# Reading a minibinder's interface with the pyruvate dehydrogenase complex repressor

Let's begin with an arginine. It stands on a helix of our target, the pyruvate dehydrogenase complex repressor, where our 86-residue minibinder meets it with both a negative charge and an aromatic ring. The structures and binding effects we'll discuss, however plausible, are computed predictions and have not been measured.

Here is the target: MSSAFPPLEPRGSVLGDEVYQLLGQAIIDGTLAPGQRLRDQDLAADLGVSRTPVREALQRLEFSGVVEVLPARFTRVSAPTDKSQSDLFELVGYLMGITLHMSLARCDDETHARLVGEADTLVAASLADDYEALIAASIDFFTQLTFASGNTAVLKFMREAQIAIRRNLRAWRPGVACPIHRSDLYQQFRDAVARRDATTGEAVLREIHGLGRAAAETVDG

And here is the starting binder: DDDSDTDSDADIAPIQAMLGNDEKAFAFDYLMQKVFKALPELAGGQPPTLSLKSRIRRRVVKKFARNPELTLEEALATARKVLAEN

Computed backbone of the complex, before any changes:
């Protein structure tokens, strides 16, 4: 018996996906500024497309939290809060650890050497006490890690999440303030990556993000 | 190579195939991230408009969809061509 249901169309339009990524990149770099009103007709004209793919893209951006919609009132670029940023940074710290496990277990030697090189860049940026370089190196490392995971679910998730992550990363600071201690942690992380030791690497990464120490370090009065 | 701003039906099929491949789609997004990061310096320090970014992305996506090995330098060369047309 043939199917009583036609095959579902692929999710979203090709043009809607391209508009989504373009608008997301524009939000990340400030071309579309926080609080800026987004009108689908104006965006469609700027992009040379119909309004449909623009509306689809705006719905996806609303889901990721970088666009705010109040029906019948406005659509605009959202403004991050301290809470929304810190919650996202916590999530990212754990996601990097999970992705590290998949990547180090699966990647070939060429990819592994590339990951070690990216980790060297993290160490160098930390030693230079250069926040802009550290954030850029962190994005590059996580991107390469995502590729190295060989996991299509991770790739799909990160493609949706990266816009919110990258928009907020300018405010990110490592959870370890001392530059010497911070850089020692990045060196330990790099060494764990070089050994393909995902367990140690994850533990160090959690400490860098300020995630994994509070309960174990409780000191009573 | 087709350096026009307009899409043909022949351009759309390779782009659709690329976007259906999670690894290629993610790689293209990363390539464009790097292109757009370099764009203010290429444009003489002026913040690029959304329209300019769209035009650059359209040219690069056509090339990337047919050659996923497209390098950053080749993508930047494409961006420079778009800038020179204005």
């Amino acid at each position: 018996m043939s199917s009583a249901f036609p095959p579902l169309e692929p999710r979203g339009s090709v043009l809607g996906d391209e508009v989504y990524q373009l608008l997301g990149q524009a939000i990340i770099d400030g071309t579309l500024a926080p609080g800026q009103r987004l009108r689908d007709q104006d965006l469609a004209a700027d992009l040379g497309v119909s309004r449909t793919p623009v509306r689809e893209a705006l719905q996806r951006l609303e889901f990721s939290g970088v666009v705010e919609v109040l029906p019948a009132r406005f659509t605009r670029v959202s403004a991050p809060t301290d809470k929304s940023q810190s919650d996202l940074f916590e999530l990212v710290g754990y996601l990097m650890g999970i992705t590290l496990h998949m990547s180090l277990a699966r990647c070939d030697d060429e990819t592994h050497a590339r990951l070690v090189g990216e980790a060297d860049t993290l160490v160098a940026a930390s030693l230079a006490d250069d926040y802009e370089a550290l954030i850029a190196a962190s994005i590059d490392f996580f991107t390469q890690l995502t590729f190295a995971s060989g996991n299509t679910a991770v790739l799909k998730f990160m493609r949706e999440a990266q816009i919110a992550i990258r928009r907020n990363l300018r405010a990110w600071r490592p959870g370890v303030a001392c530059p010497i201690h911070r850089s020692d942690l990045y060196q330990q992380f790099r060494d764990a990556v070089a050994r393909r030791d995902a367990t140690t690497g994850e533990a160090v990464l959690r400490e860098i993000h300020g995630l994994g120490r509070a309960a174990a370090e409780t000191v009573d009065g | 190579d087709d350096d026009s701003d307009t899409d043909s039906d022949a351009d759309i099929a390779p782009i659709q195939a690329m976007l259906g491949n999670d690894e290629k789609a993610f790689a293209f997004d990363y390539l464009m991230q790097k292109v757009f990061k370099a764009l203010p310096e290429l444009a003489g320090g002026q913040p690029p408009t959304l329209s300019l970014k769209s035009r650059i992305r359209r040219r690069v996506v056509k090339k990337f969809a047919r050659n996923p090995e497209l390098t950053l330098e080749e993508a930047l060369a494409t961006a420079r061509k778009v800038l020179a047309e204005n």

That arginine is the target's Arg159. The binder's second helix lies against it, the first covers target Val14, and the third reaches target Leu22 and Leu47. Each round makes a substitution in the best design so far, which we'll call the baseline.

## p.Pro48Lys

For the p.Pro48Lys variant, we'd expect binding to be far weaker than the baseline's. Neither residue holds a steady contact from this loop position, although binder Phe36 loses touch with target Gln25. The contacts don't explain so large a drop. We keep proline.

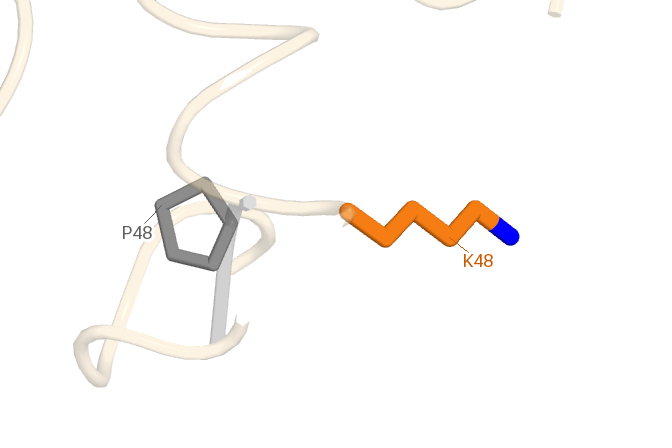
Here is p.Pro48Lys with the old binder laid onto the new pose, the old side chain gray and the new one orange; target residues, otherwise blue, are too distant to appear. These views use one predicted model apiece and draw its polar contacts as dashes; the text goes by what most predictions agree on, which may be fewer bonds.

## p.Ser54Ala

In the binder, p.Ser54Ala is expected to raise affinity for the target. Serine on the third helix only grazes target Leu22 and Leu47; alanine does likewise and also brushes Glu18. Nearby, binder Leu50 gains contact with target Leu22. A methyl group probably suits these leucines better than a hydroxyl, and alanine also favors a helix. Ala54 enters the baseline.

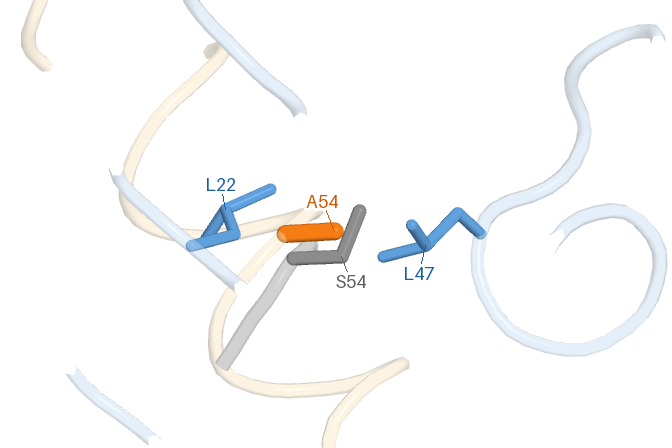
We see p.Ser54Ala beside target Leu22 and Leu47.

## p.Phe36Arg

When we model p.Phe36Arg, the complex is destabilized. The phenylalanine, on the second helix, rests against target Leu22 and Gln25, while arginine retains only Gln25. A charged group is presumably a poor replacement for a ring beside leucine, and Phe36 stays.

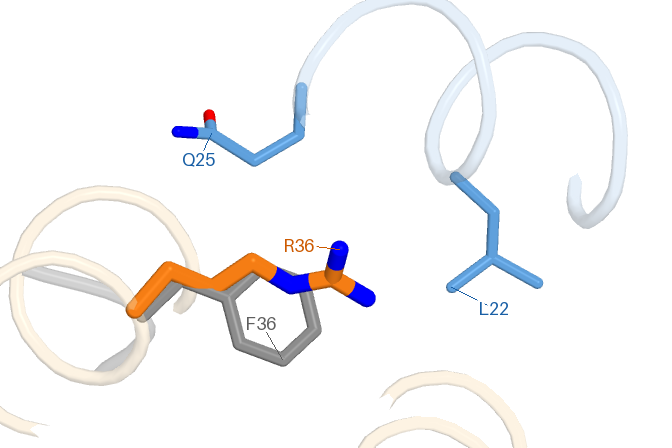
Target Leu22 and Gln25 accompany p.Phe36Arg.

## p.Arg57Lys

Binding under p.Arg57Lys is predicted to be severely impaired. From the third helix, arginine forms a salt bridge with target Asp17 and lies along Glu18 and Leu22. Lysine keeps Leu22 and hydrogen-bonds to the Glu18 backbone, but misses Asp17. Binder Arg58 also loses target Glu18, and binder Asp29 loses its hydrogen bond to target Gln21. Arginine's reach and broad tip seem to support a network that charge alone cannot, so we retain it.

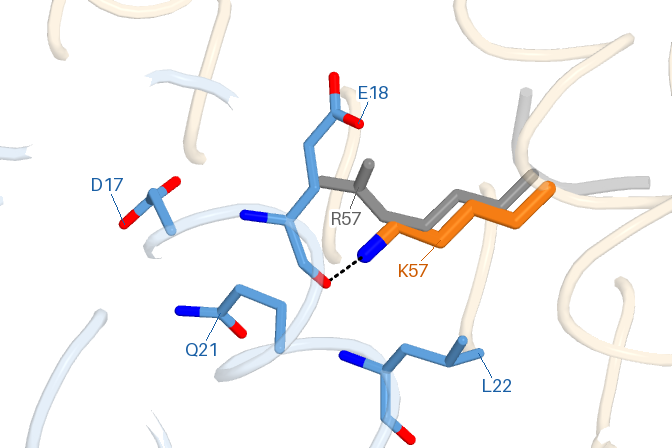
This is p.Arg57Lys among target Asp17, Glu18, Gln21 and Leu22.

## p.Arg58Lys

For p.Arg58Lys, we'd expect weaker binding than the baseline's. This neighboring arginine leans on target Glu18, pairs with its charge, and hydrogen-bonds to the backbone of target Leu47. Lysine sustains no contact at all, which may account for the loss in this pose. Arg58 remains.

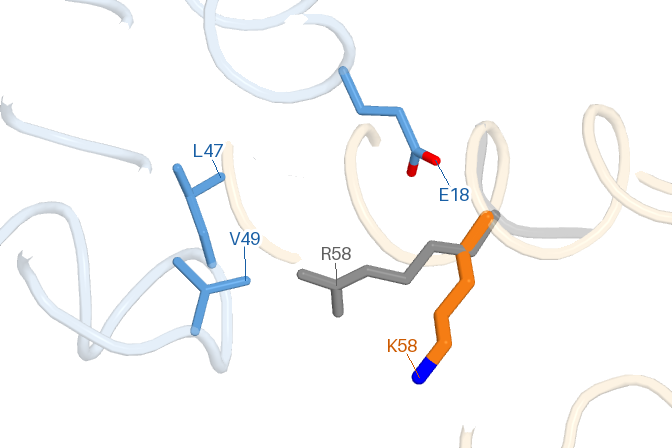
Here p.Arg58Lys appears with target Glu18, Leu47 and Val49.

## p.Ile12Asp

Placing p.Ile12Asp in the binder is expected to lower affinity sharply. Isoleucine on the first helix nestles against target Pro10, Arg11 and Val14, whereas aspartate merely skims Leu15, Glu18 and Gly48. The binder's Asp9, Ile15 and Gln16 lose contacts too, suggesting that this nonpolar side chain seats the whole helix. We keep Ile12.

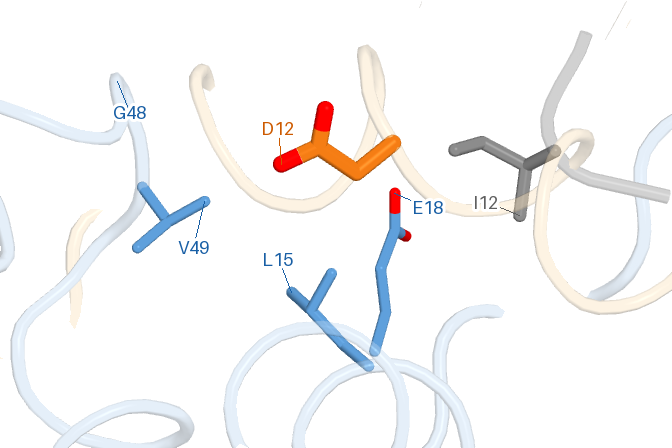
With the old binder overlaid on the new pose, p.Ile12Asp is shown near target Leu15, Glu18, Gly48 and Val49.

## p.Gln33Asp

Modeling p.Gln33Asp gives a less stable complex. Glutamine on the second helix touches target Arg166. Aspartate keeps that contact, adds a salt bridge to it, and hydrogen-bonds to target Gln25. That sounds attractive, but binder Ile12 and Gln16 both leave target Pro10, with Gln16 moving onto target Val14. Perhaps the local gain costs a better fit elsewhere. Gln33 stays.

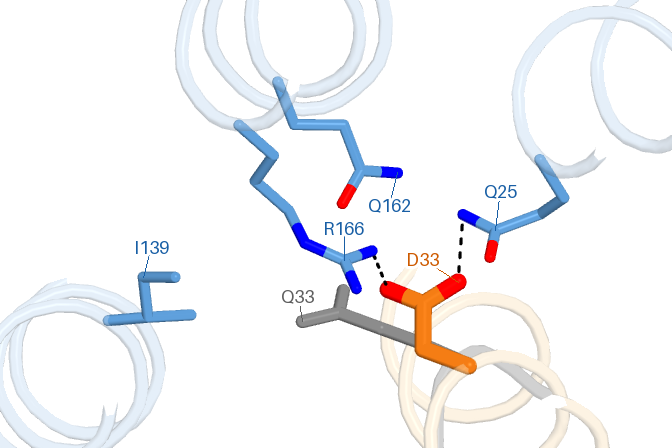
Around p.Gln33Asp are target Gln25, Ile139, Gln162 and Arg166.

## p.Tyr30Ile

Binding under p.Tyr30Ile is predicted to be preserved. Isoleucine maintains this second-helix contact with target Thr143 but cannot make tyrosine's hydrogen bond to Asp140. Other contacts rearrange: binder Phe26, for instance, trades target Thr143 and Leu155 for Gln162. The hydrogen bond looks dispensable, but with no clear gain, we keep tyrosine.

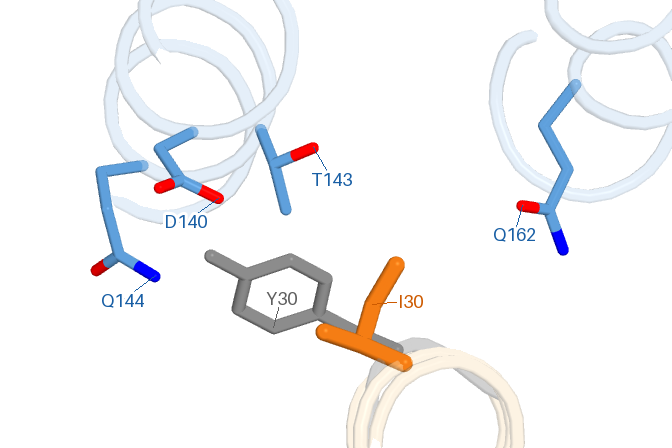
We see p.Tyr30Ile with target Asp140, Thr143, Gln144 and Gln162.

## p.Pro40Lys

For the p.Pro40Lys variant, we'd expect stronger binding than the baseline's. Proline in the second helix has no lasting target contact, while lysine just reaches the target's Asp29. Binder Pro47 now meets that aspartate too, and binder Lys53 meets target Gln25. Some contacts go, including binder Phe36 with target Leu22 and binder Asp9 with target Arg11. The benefit may come from removing a helical proline, bringing positive charge near an acid, or both. We carry Lys40 forward.

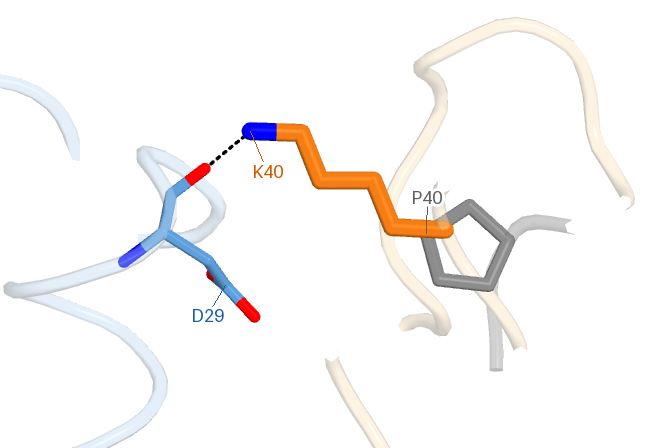
The target's Asp29 is drawn beside p.Pro40Lys.

## p.Asp22Pro

In the binder, p.Asp22Pro is expected to leave affinity intact. Both residues sit against target Leu155 and Lys156, and proline adds Thr152. We are at the beginning of the second helix, where proline is generally easier to accommodate, which may explain the tolerance. This round leaves the baseline unchanged.

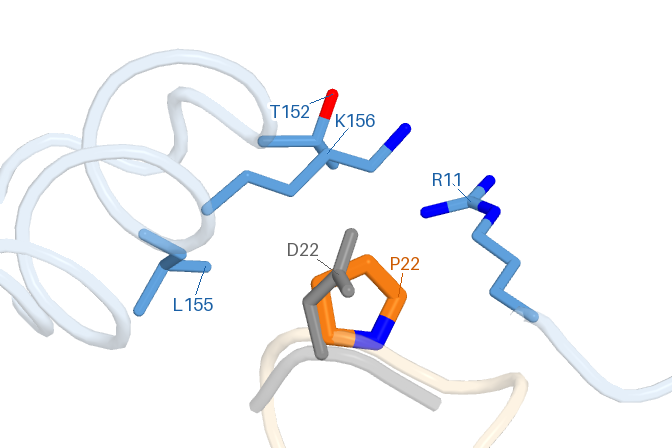
This view shows p.Asp22Pro with target Arg11, Thr152, Leu155 and Lys156.

## p.Leu50Lys

When p.Leu50Lys is modeled, the complex is greatly destabilized. Leucine on the third helix fits against target Leu22, Leu23 and Leu47. With lysine, the binder cannot be placed reliably, so we can't describe new contacts. The likely problem is a charge pushed into a hydrophobic patch. Leu50 stays.

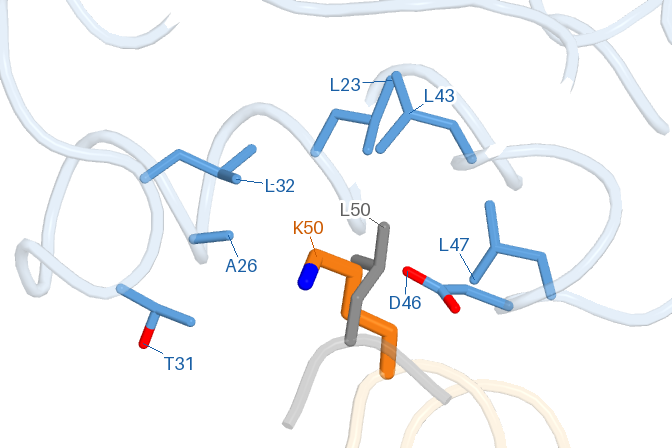
Target residues around p.Leu50Lys include Leu23, Ala26, Leu43 and Leu47.

## p.Phe26Tyr

Predicted binding under p.Phe26Tyr is preserved. From the second helix, either ring contacts target Thr146, Phe147, Met158 and our opening Arg159; tyrosine exchanges Leu155 for Gln162. The site apparently has room for a hydroxyl without rewarding it, and we retain phenylalanine.

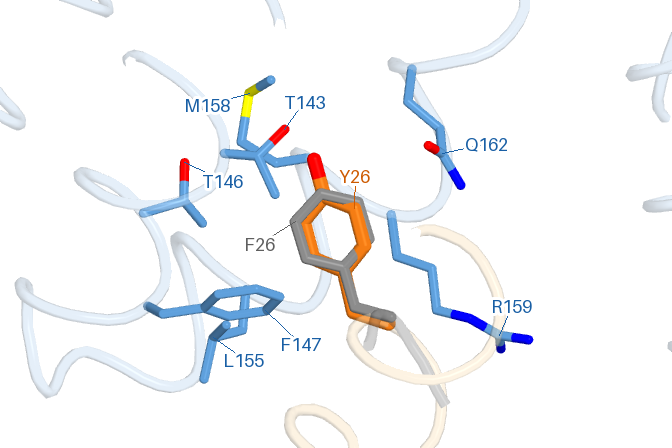
Here p.Phe26Tyr sits among target residues including Phe147, Leu155, Met158, Arg159 and Gln162.

## p.Leu19Asp

For p.Leu19Asp, we'd expect binding on par with the baseline's. Leucine on the first helix touches target Asp17, and its replacement has no persistent partner. Meanwhile, binder Asp9 regains its salt bridge with target Arg11, and binder Ala54 settles against target Leu47. These gains may offset the loss. The baseline keeps Leu19.

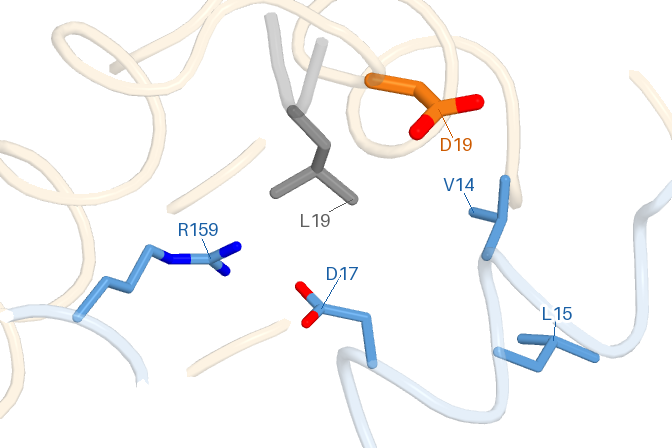
We see p.Leu19Asp near target Val14, Leu15, Asp17 and Arg159.

## p.Pro48Leu

Introducing p.Pro48Leu is expected to leave affinity about where it is. Proline now grazes target Thr31, and leucine makes a backbone hydrogen bond to it. So this loop doesn't seem to require proline, and the earlier penalty may reflect something about lysine, though the baseline has since changed. Pro48 remains.

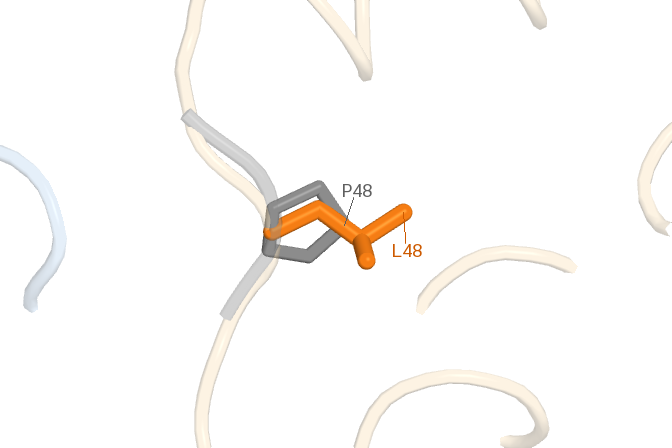
Here is p.Pro48Leu, with no target residue near enough to draw.

## p.Arg58Gln

When we model p.Arg58Gln, the stability of the complex is essentially unaffected. Glutamine gives up arginine's bonds to target Glu18 and Leu47, only brushing the glutamate. But the binder shifts: its Ile12 picks up both of those residues, and its Pro14 meets target Val14. That repositioning may supply compensation that the lysine variant lacks. We keep Arg58.

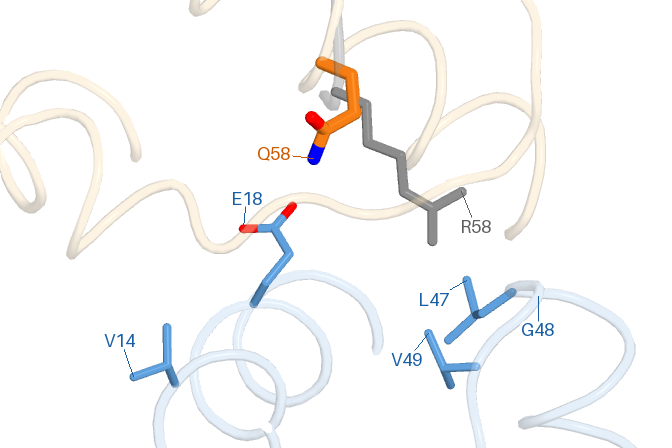
Target Val14, Glu18, Leu47, Gly48 and Val49 are shown with p.Arg58Gln.

## p.Asp7Tyr

Binding under p.Asp7Tyr is predicted to improve. Aspartate, in the loop before the first helix, has no stable hold on the target. Tyrosine lies against target Leu15 and Glu18, hydrogen-bonds to Glu18, and makes a backbone hydrogen bond to Arg11. Binder Asp9 also pairs with target Arg11 again, and binder Ile12 regains target Val14. The ring plausibly extends the interface while removing a negative charge near a glutamate. Tyr7 joins the baseline.

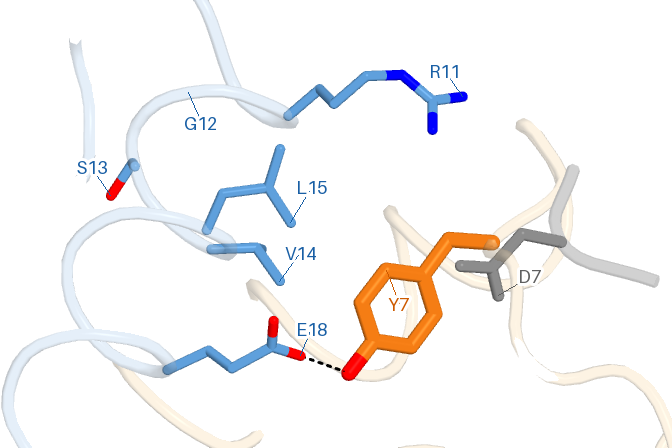
This is p.Asp7Tyr beside target residues including Arg11, Val14, Leu15 and Glu18.

## p.Asp7Tyr/p.Pro40Lys/p.Ser54Ala

These substitutions together give the best design of the series, with a confidently modeled interface and predicted binding far stronger than the starting binder's.

Its sequence is: DDDSDTYSDADIAPIQAMLGNDEKAFAFDYLMQKVFKALKELAGGQPPTLSLKARIRRRVVKKFARNPELTLEEALATARKVLAEN

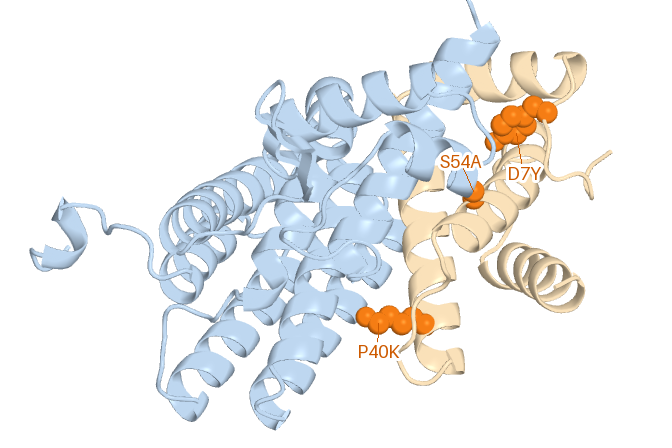
The whole complex shows the target in pale blue and the binder in pale orange, with the side chains of p.Asp7Tyr/p.Pro40Lys/p.Ser54Ala as orange spheres.

So what does this target want from a binder? The predictions favor nonpolar anchors: binder Ile12 against target Pro10 and Val14, and binder Leu50 against the target's leucine patch, with a small alanine nearby at 54. They favor arginine at binder position 57, reaching target Asp17, along with tyrosine at 7, phenylalanine at 36 and lysine over proline at 40.

Around target Arg159, the models accept either phenylalanine or tyrosine at binder position 26, while binder Asp29 supplies a salt bridge that no round tests directly. Binder positions 19, 22 and 30 tolerate the replacements tried, as 48 does leucine and 58 does glutamine.

The predictions argue against aspartate at binder positions 12 and 33, arginine at 36, and lysine at 48, 50, 57 or 58. Keeping a charge or adding a salt bridge is not enough in these models; they favor side chains that suit their own patch while leaving the rest of the interface well seated.